The target was the Apea-like HEPN domain-containing protein from *Bacteroides*, of which the sequence shown may be a single domain.

Target sequence: MCNTMQWINRKFSANLTAEAYNILADFLLLWNLFEDRLFENNFTIEKAEHYVNDYIGRFNPDVCNRVFKYFKKRYTDIELGTVSYPLLFEKLNFRANDRKGFVQNMLATESPSLGNKILASIIIIFRYRNNLFHGLKDVTQINDQQSNFVTANKMLRMFIETNIP

Starting binder, a nanobody numbered sequentially along the chain: EVQLVESGGGTVQPGGSLRLSCEVSGTYLVILESGWDRQAPGKQRELVATIREGGGAKYADSVKGRFAISRDKDKNTVYLEMNNLKPEDTAVYYCDVEYADYTTDEWEDSWGQGTQVTVSS

Co-folded model of the target and the binder:
Amino acid sequence: MCNTMQWINRKFSANLTAEAYNILADFLLLWNLFEDRLFENNFTIEKAEHYVNDYIGRFNPDVCNRVFKYFKKRYTDIELGTVSYPLLFEKLNFRANDRKGFVQNMLATESPSLGNKILASIIIIFRYRNNLFHGLKDVTQINDQQSNFVTANKMLRMFIETNIP
Amino acid sequence: EVQLVESGGGTVQPGGSLRLSCEVSGTYLVILESGWDRQAPGKQRELVATIREGGGAKYADSVKGRFAISRDKDKNTVYLEMNNLKPEDTAVYYCDVEYADYTTDEWEDSWGQGTQVTVSS
């Protein structure tokens, strides 16, 4: 069997590590499982919002709070009580119906509800999935995004666990 | 298990420079945030600098412009370049990291044993 990581590195002069490759592969598999089992292969932000509202008691608050804190630290800068959004936030490539304003507001809010933390987090993760599938990620840049996908994978596992008896 | 090895401390004269290193070892680790704290004798432990994966750095006001934090992702090592050192910078400096072990699904904070920095004439 051809080693795909080595093939990519040779053909594109890339430096994918085994760690980054495996983390990304996990993300793709976890997103597929998440979308299939919770949303019948048709994820929408509206369906996710309803799911979170209906099943809020099944989510582990510690996991959800750590995930949200990660995204808040990454996608906001706070200076003298003023919140701004770094260029990394623009690289999420929000479309008109992806609730960009909601995500921005929740990241800027000091103590959002647990449900809003979860919803804002899964919307960001949805942007990671879309950016990968639409070719907006350069393969040579994935090594620098390991923490993004580790964080996303933790949240996707959390969601999947809420749906297991 | 995660191990943190700090190095680069020592004694320098005022105006001198030091570079602290913190090597983070362990398998399948992803560092989400890392930084340096310090504790001078008789004082509370204070944050010196932090750095996120995206490269955003934050500094205590007392070190801004003199210290620079950086990270070598290939070596899982965090550096603190300390320039124009003053006697008030004398302290034990602790490396701290927030990390995830993606194989065990653990997400933890850890910090080292500390390295002494002394600024005296």
């Amino acid at each position: 069997m051809c080693n795909t990581m080595q093939w990519i590195n040779r053909k594109f002069s890339a430096n994918l590590t085994a760690e980054a490759y495996n983390i990304l592969a996990d993300f793709l598999l976890l997103w597929n499982l998440f979308e299939d089992r919770l949303f019948e292969n048709n994820f929408t932000i509206e369906k996710a919002e309803h799911y979170v509202n209906d099943y809020i008691g099944r989510f582990n608050p510690d996991v959800c709070n750590r995930v949200f804190k990660y995204f808040k630290k990454r996608y906001t800068d706070i200076e003298l009580g003023t919140v701004s959004y770094p260029l990394l936030f623009e690289k999420l490539n929000f479309r008109a119906n992806d609730r960009k304003g909601f995500v921005q507001n929740m990241l800027a809010t000091e103590s959002p509800s647990l449900g809003n933390k979860i919803l804002a987090s899964i919307i960001i993760i949805f942007r990671y999935r879309n950016n990968l599938f639409h070719g907006l990620k350069d393969v040579t840049q994935i090594n620098d995004q390991q923490s993004n996908f580790v964080t996303a994978n933790k949240m996707l596992r959390m969601f999947i666990e809420t749906n297991i008896p | 298990e995660v191990q943190l090895v700090e190095s680069g401390g020592g004694t320098v004269q005022p105006g001198g420079s030091l570079r602290l290193s913190c090597e983070v070892s362990g398998t399948y680790l992803v560092i989400l945030e890392s930084g340096w704290d310090r504790q001078a004798p008789g004082k509370q432990r204070e944050l010196v600098a932090t750095i996120r994966e995206g490269g955003g750095a934050k500094y205590a006001d007392s070190v801004k412009g003199r210290f620079a934090i950086s990270r070598d992702k290939d070596k899982n090592t965090v550096y603190l370049e300390m320039n124009n050192l003053k006697p008030e910078d004398t302290a034990v400096y602790y490396c701290d990291v927030e990390y995830a072990d993606y194989t065990t699904d653990e997400w933890e904070d850890s910090w080292g044993q500390g390295t002494q920095v002394t600024v005296s004439s």

Every structure and outcome described here was computed by a structure prediction model, and none has been tested at the bench.

Trial 1 made the substitution L32M, in CDR1 of the starting design. Following L32M, the binder was predicted to bind the target far more strongly, and it became the parent sequence. L32 had lain against Y70 and S147 of the target; M32 kept both and also reached V150. A plausible reason is that methionine's longer, flexible nonpolar chain covers more of this surface. Elsewhere, the binder's D105 lost its contacts with the target's K154, while D101 and T104 gained backbone hydrogen bonds to it.

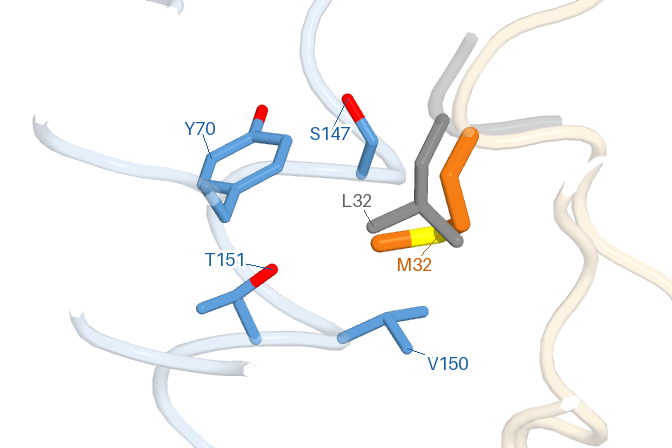
Close-up of L32M, with the old side chain in gray, the new one in orange and target residues Y70, S147, V150 and T151 in blue. Only one of the repeated predictions is pictured each time, with dashes for its possible hydrogen bonds; the text counts only contacts that most of the models share.

Trial 2 joined G54R in CDR2 to Y102E in CDR3. For the G54R/Y102E variant, the predicted strength of binding shrank greatly, and the parent sequence stood. G54 had made only marginal contact with the target's D144, whereas Y102 had rested on E19 and I23. Neither new residue was placed reliably. Glutamate would give up the aromatic ring beside I23 and bring a negative charge towards E19, which may have contributed, but the pair was not separated.

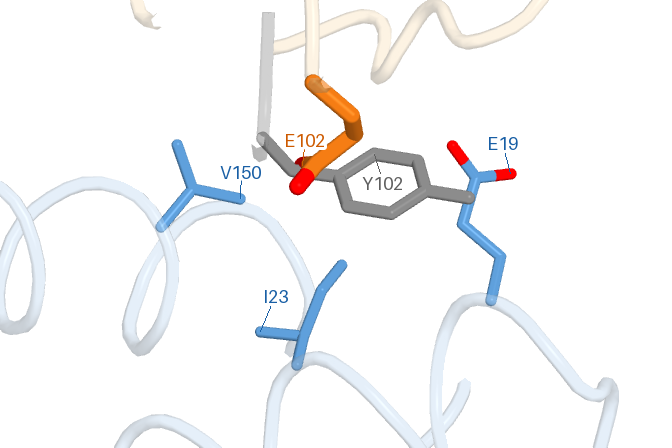
Close-up of Y102E, with target residues E19, I23 and V150.

Trial 3 combined M32L in CDR1 with E53D in CDR2. The M32L/E53D variant was predicted to have far lower affinity than the parent sequence, which was retained. L32 lost the contact with V150. D53 still hydrogen-bonded to S147, and its backbone bonded to R74, but it no longer lay against D144 or Q146. Since M32L simply reversed the first substitution, it could account for much of the loss; the share due to the shorter acid was not isolated.

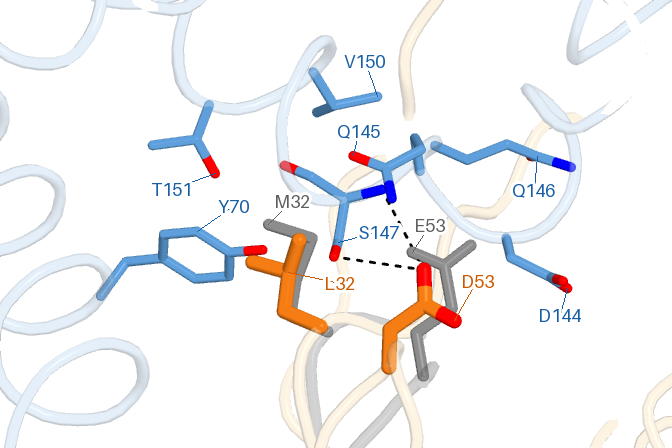
Close-up of E53D and M32L, with target residues Y70, D144, Q145, Q146, S147, V150 and T151.

Trial 4 made the substitution D105L, in CDR3. Scored by prediction, the D105L variant was beneficial, and it became the parent sequence. D105 had placed its negative charge near the target's E161. L105 instead packed against N153, K154 and R157, and its backbone hydrogen-bonded to K154. The likely reason is that a nonpolar side chain removed a repulsion and added contact. K58 of the binder also gained side-chain hydrogen bonds to the backbone of K73 and T76, although D101 and T104 lost their bonds to K154.

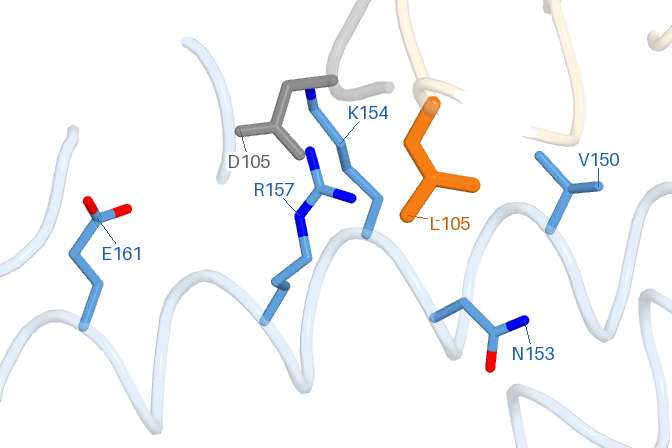
Close-up of D105L, with target residues V150, N153, K154, R157 and E161.

Trial 5 made the substitution E108A, in CDR3. Following E108A, the binder was predicted to bind the target about as strongly as before, and the parent sequence was kept. Both the glutamate and the alanine touched the target's R66 only marginally, so there was probably little interaction to lose. The binder's E33 did lose its packing against the target's K73, without a visible cost in the prediction.

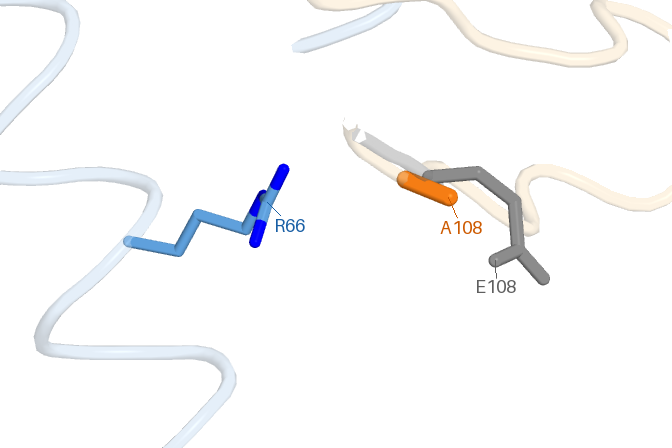
Close-up of E108A, with target residue R66.

Trial 6 made the substitution L105V, in CDR3. For the L105V variant, the predicted strength of binding shrank greatly, and the parent sequence stood. V105 kept every contact listed for L105: packing against N153, K154 and R157, and the backbone hydrogen bond to K154. Valine is smaller, so it may fill the site less well, but the local contacts do not explain so large a loss. Further away, K58 lost its hydrogen bonds to the backbone of K73 and T76 and its salt bridge with D77.

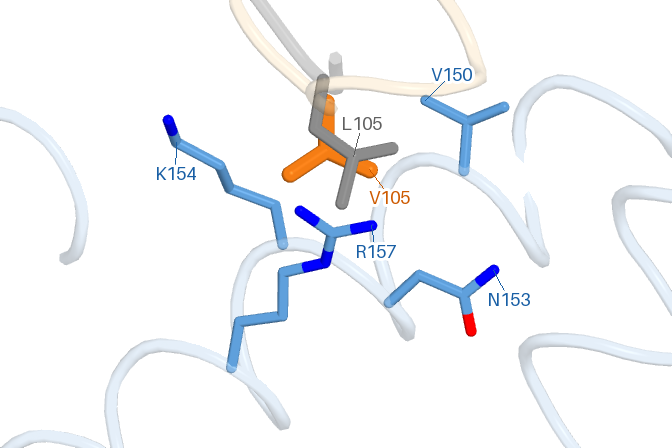
Close-up of L105V, with target residues V150, N153, K154 and R157.

Trial 7 joined V30Q in CDR1 to D109W in CDR3. The V30Q/D109W variant was predicted to have far lower affinity than the parent sequence, which was retained. V30 had packed against Q146, S147 and V150, and D109 had formed a salt bridge with R66. Neither replacement was placed reliably. The pair exchanged a nonpolar residue for a polar one and a negative charge for a neutral ring, so both original interactions were probably at risk; which mattered more is unknown.

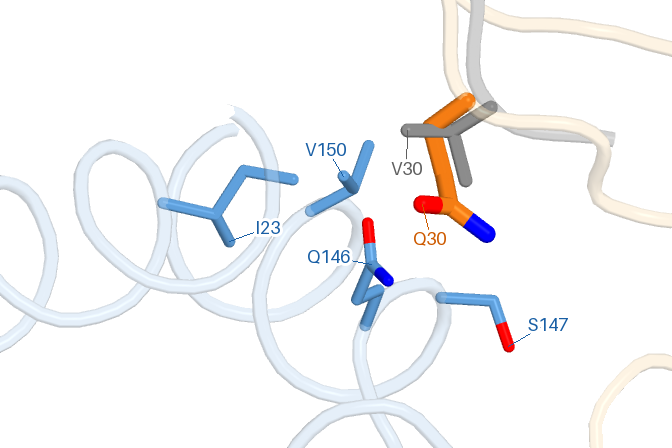
Close-up of V30Q, with target residues I23, Q146, S147 and V150.

Trial 8 combined M32W in CDR1 with E53Y in CDR2. Scored by prediction, the M32W/E53Y variant was strongly detrimental, and the parent sequence stood. The binder settled in a different pose. W32 lay against Y70, K73 and R74, having left S147 and V150, while Y53 hydrogen-bonded to R74 and packed against L88, giving up E53's bonds to Q146 and S147. Two large aromatic side chains may not have fitted the original arrangement, though their effects cannot be divided.

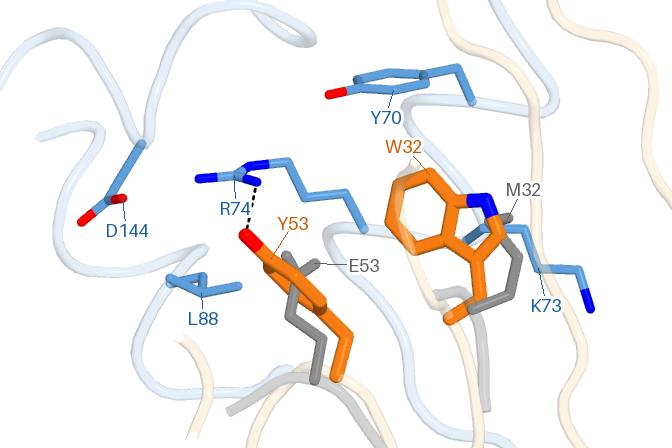
Close-up of E53Y and M32W, with the old binder laid onto the new pose and target residues Y70, K73, R74, L88 and D144.

Trial 9 made the substitution W107Y, in CDR3. Following W107Y, the binder was predicted to bind the target more weakly, and the parent sequence was kept. W107 had packed against R66, V67, Y70 and T151; Y107 held on to R66 and added K154, but lost the other three. Tyrosine's smaller ring system probably covers less of this patch. K58 again lost its hydrogen bonds to the backbone of K73 and T76.

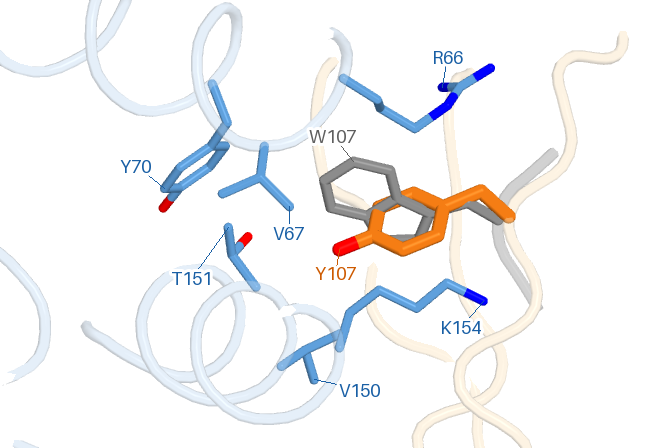
Close-up of W107Y, with target residues R66, V67, Y70, V150, T151 and K154.

Trial 10 joined R52L to G54P, both in CDR2. For the R52L/G54P variant, the predicted strength of binding was essentially unchanged, and the parent sequence was kept. R52 had sat near the like-charged R74, whereas L52 packed against Y70, K73 and R74. P54 made no lasting contact. Meanwhile E53 lost its packing against D144 and Q146 and its hydrogen bond to the backbone of Q146. The gains and losses may have offset one another.

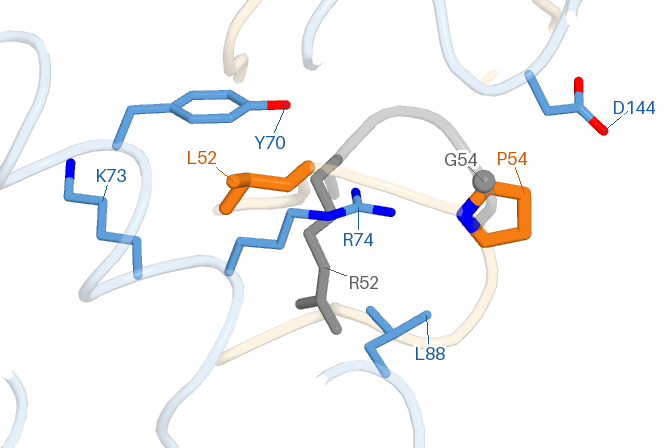
Close-up of R52L and G54P, with target residues Y70, K73, R74, L88 and D144.

Trial 11 made the substitution L105I, in CDR3. The L105I variant was predicted to have far lower affinity than the parent sequence, which was retained. As with valine, the contacts with N153, K154 and R157 all remained, and K58 lost its bonds to the backbone of K73 and T76. Isoleucine matches leucine in size but, like valine, branches next to the backbone, so side-chain shape may matter here. The listed contacts alone do not account for the size of the drop.

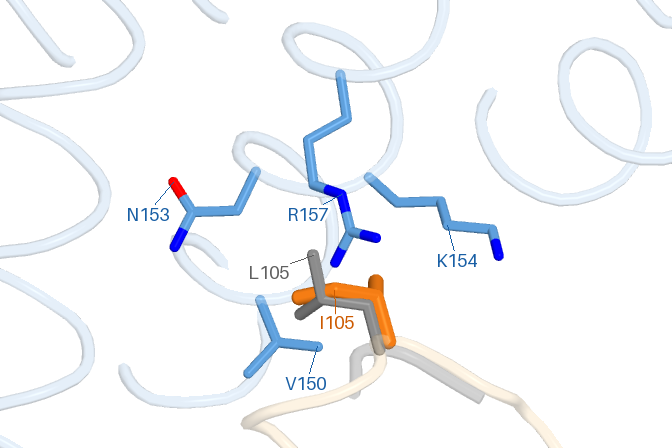
Close-up of L105I, with target residues V150, N153, K154 and R157.

Trial 12 combined R52Q with G56R, both in CDR2. Scored by prediction, the R52Q/G56R variant was beneficial, and it became the parent sequence. Q52 packed against R74 without the positive charge that R52 had held near it. G56 had made no lasting contact; R56 formed a salt bridge with D77, hydrogen-bonded to the backbone of K73, R74 and T76, and packed against P86. The new opposite-charge pairing is a likely contributor, but the two substitutions were not tested apart.

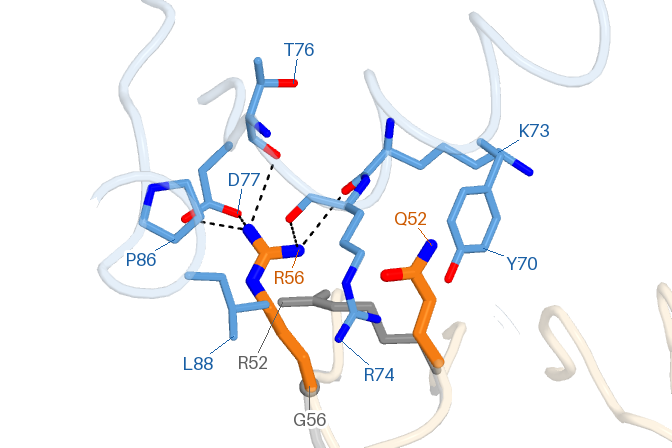
Close-up of G56R and R52Q, with target residues Y70, K73, R74, T76, D77, P86 and L88.

Trial 13 made the substitution Y102I, in CDR3. Following Y102I, the binder was predicted to bind the target more weakly, and the parent sequence was kept. I102 still rested on E19 and I23, so the loss probably reflects the missing aromatic ring rather than a missing partner. W107 also lost its packing against Y70 and K154.

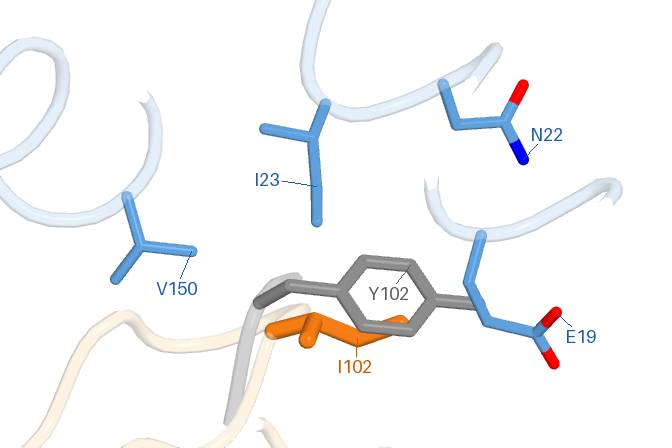
Close-up of Y102I, with target residues E19, N22, I23 and V150.

Trial 14 made the substitution Y102V at the same position. For the Y102V variant, the predicted strength of binding shrank, and the parent sequence stood. V102 also kept E19 and I23, and Y28 of the binder newly packed against E19, yet W107 again lost Y70. The same inference holds: a small aliphatic side chain seems a poor substitute for the ring.

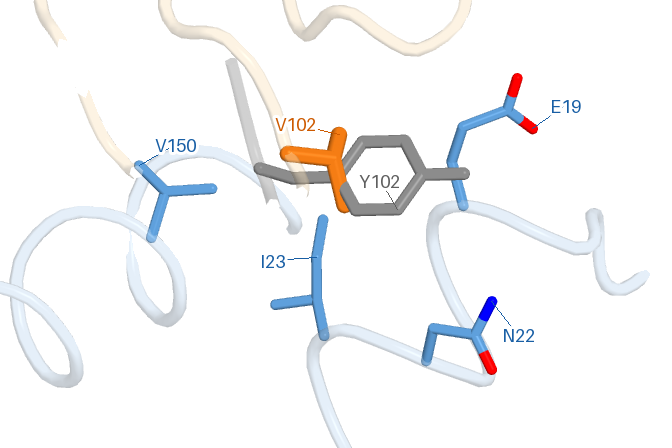
Close-up of Y102V, with target residues E19, N22, I23 and V150.

Trial 15 made the substitution E53D, in CDR2. The E53D variant was predicted to have an affinity similar to that of the parent sequence, which was retained. D53 lost its contacts with Q145 and S147, but kept packing against D144 and a side-chain hydrogen bond to the backbone of Q146, and its own backbone bonded to R74. Keeping the acid probably preserved enough of the interaction.

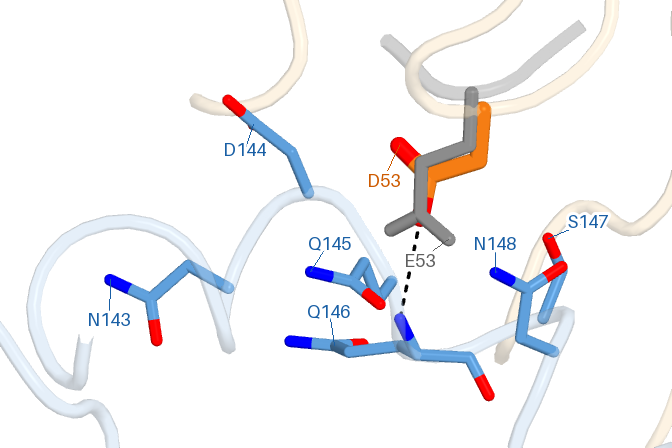
Close-up of E53D, with target residues N143, D144, Q145, Q146, S147 and N148.

Trial 16 made the substitution T103N, in CDR3. Scored by prediction, the T103N variant was detrimental, and the parent sequence stood. Both residues met the target's R157 only marginally, so direct contact does not explain the result. Q52 lost its packing against R74, and W107 exchanged K154 for V67.

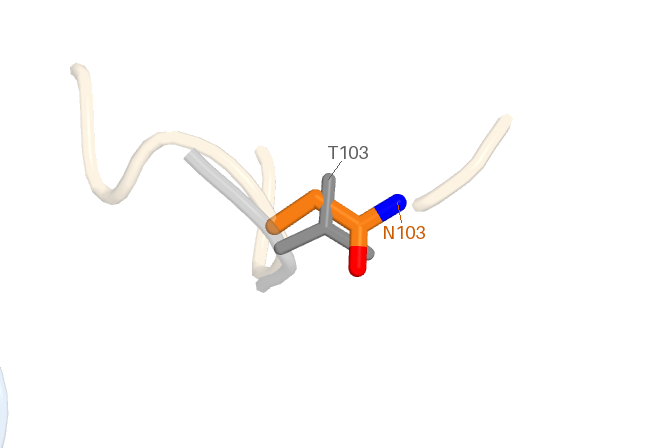
Close-up of T103N, where no target residue is close enough to be drawn.

Trial 17 joined G54D in CDR2 to E108A in CDR3. Following G54D/E108A, the binder was predicted to bind the target more weakly, and the parent sequence was kept. D54 gained a salt bridge with R74, but E53 lost its packing against D144 and Q145, and Q52 lost R74. A negative charge added near D144 may have been unfavorable. E108A alone had been neutral in an earlier parent, which points towards G54D without proving it.

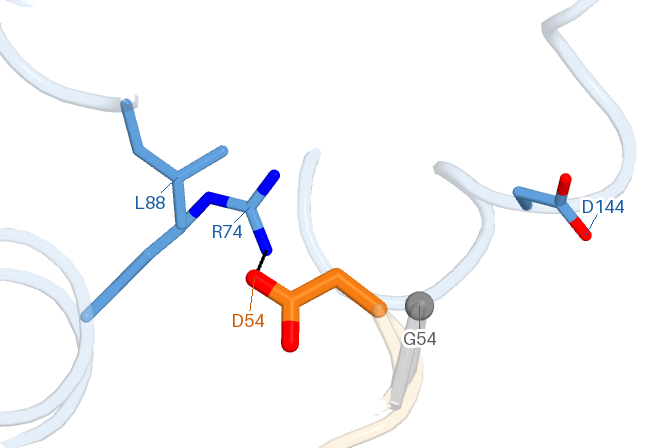
Close-up of G54D, with target residues R74, L88 and D144.

The best design overall was therefore the one from trial 12, carrying L32M, D105L, R52Q and G56R, with predicted binding far stronger than that of the starting design.

Final binder sequence: EVQLVESGGGTVQPGGSLRLSCEVSGTYLVIMESGWDRQAPGKQRELVATIQEGGRAKYADSVKGRFAISRDKDKNTVYLEMNNLKPEDTAVYYCDVEYADYTTLEWEDSWGQGTQVTVSS

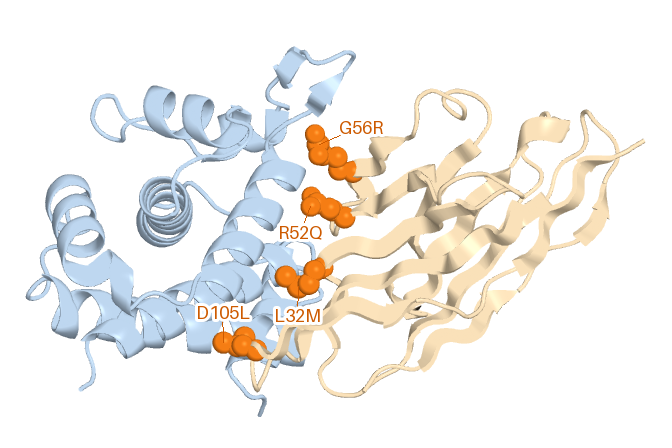
The whole final complex, with the target in pale blue, the binder in pale orange and the side chains that differ from the start as orange spheres.

Taken together, the predictions favor a binder that sets nonpolar and aromatic side chains between well-placed charges. Position 105 was the most exacting: leucine was preferred beside N153, K154 and R157, and aspartate, valine and isoleucine all ranked lower. Position 107 favored tryptophan over tyrosine against R66, Y70 and T151, and position 102 favored tyrosine over isoleucine or valine near E19 and I23. At position 32, methionine outranked leucine; tryptophan was tried only alongside E53Y.

The target's basic residues R66 and K73 were met by acids at binder positions 33, 98 and 109, although only 109 was varied, and only within a pair. Position 53 accepted either acid in the later parent. Arginine at 56, opposite D77, came with a gain shared with R52Q. The predictions advise against disturbing T103, and give no support for adding charge at position 54, though both charged variants there were tested in pairs. Position 108 appeared tolerant of alanine.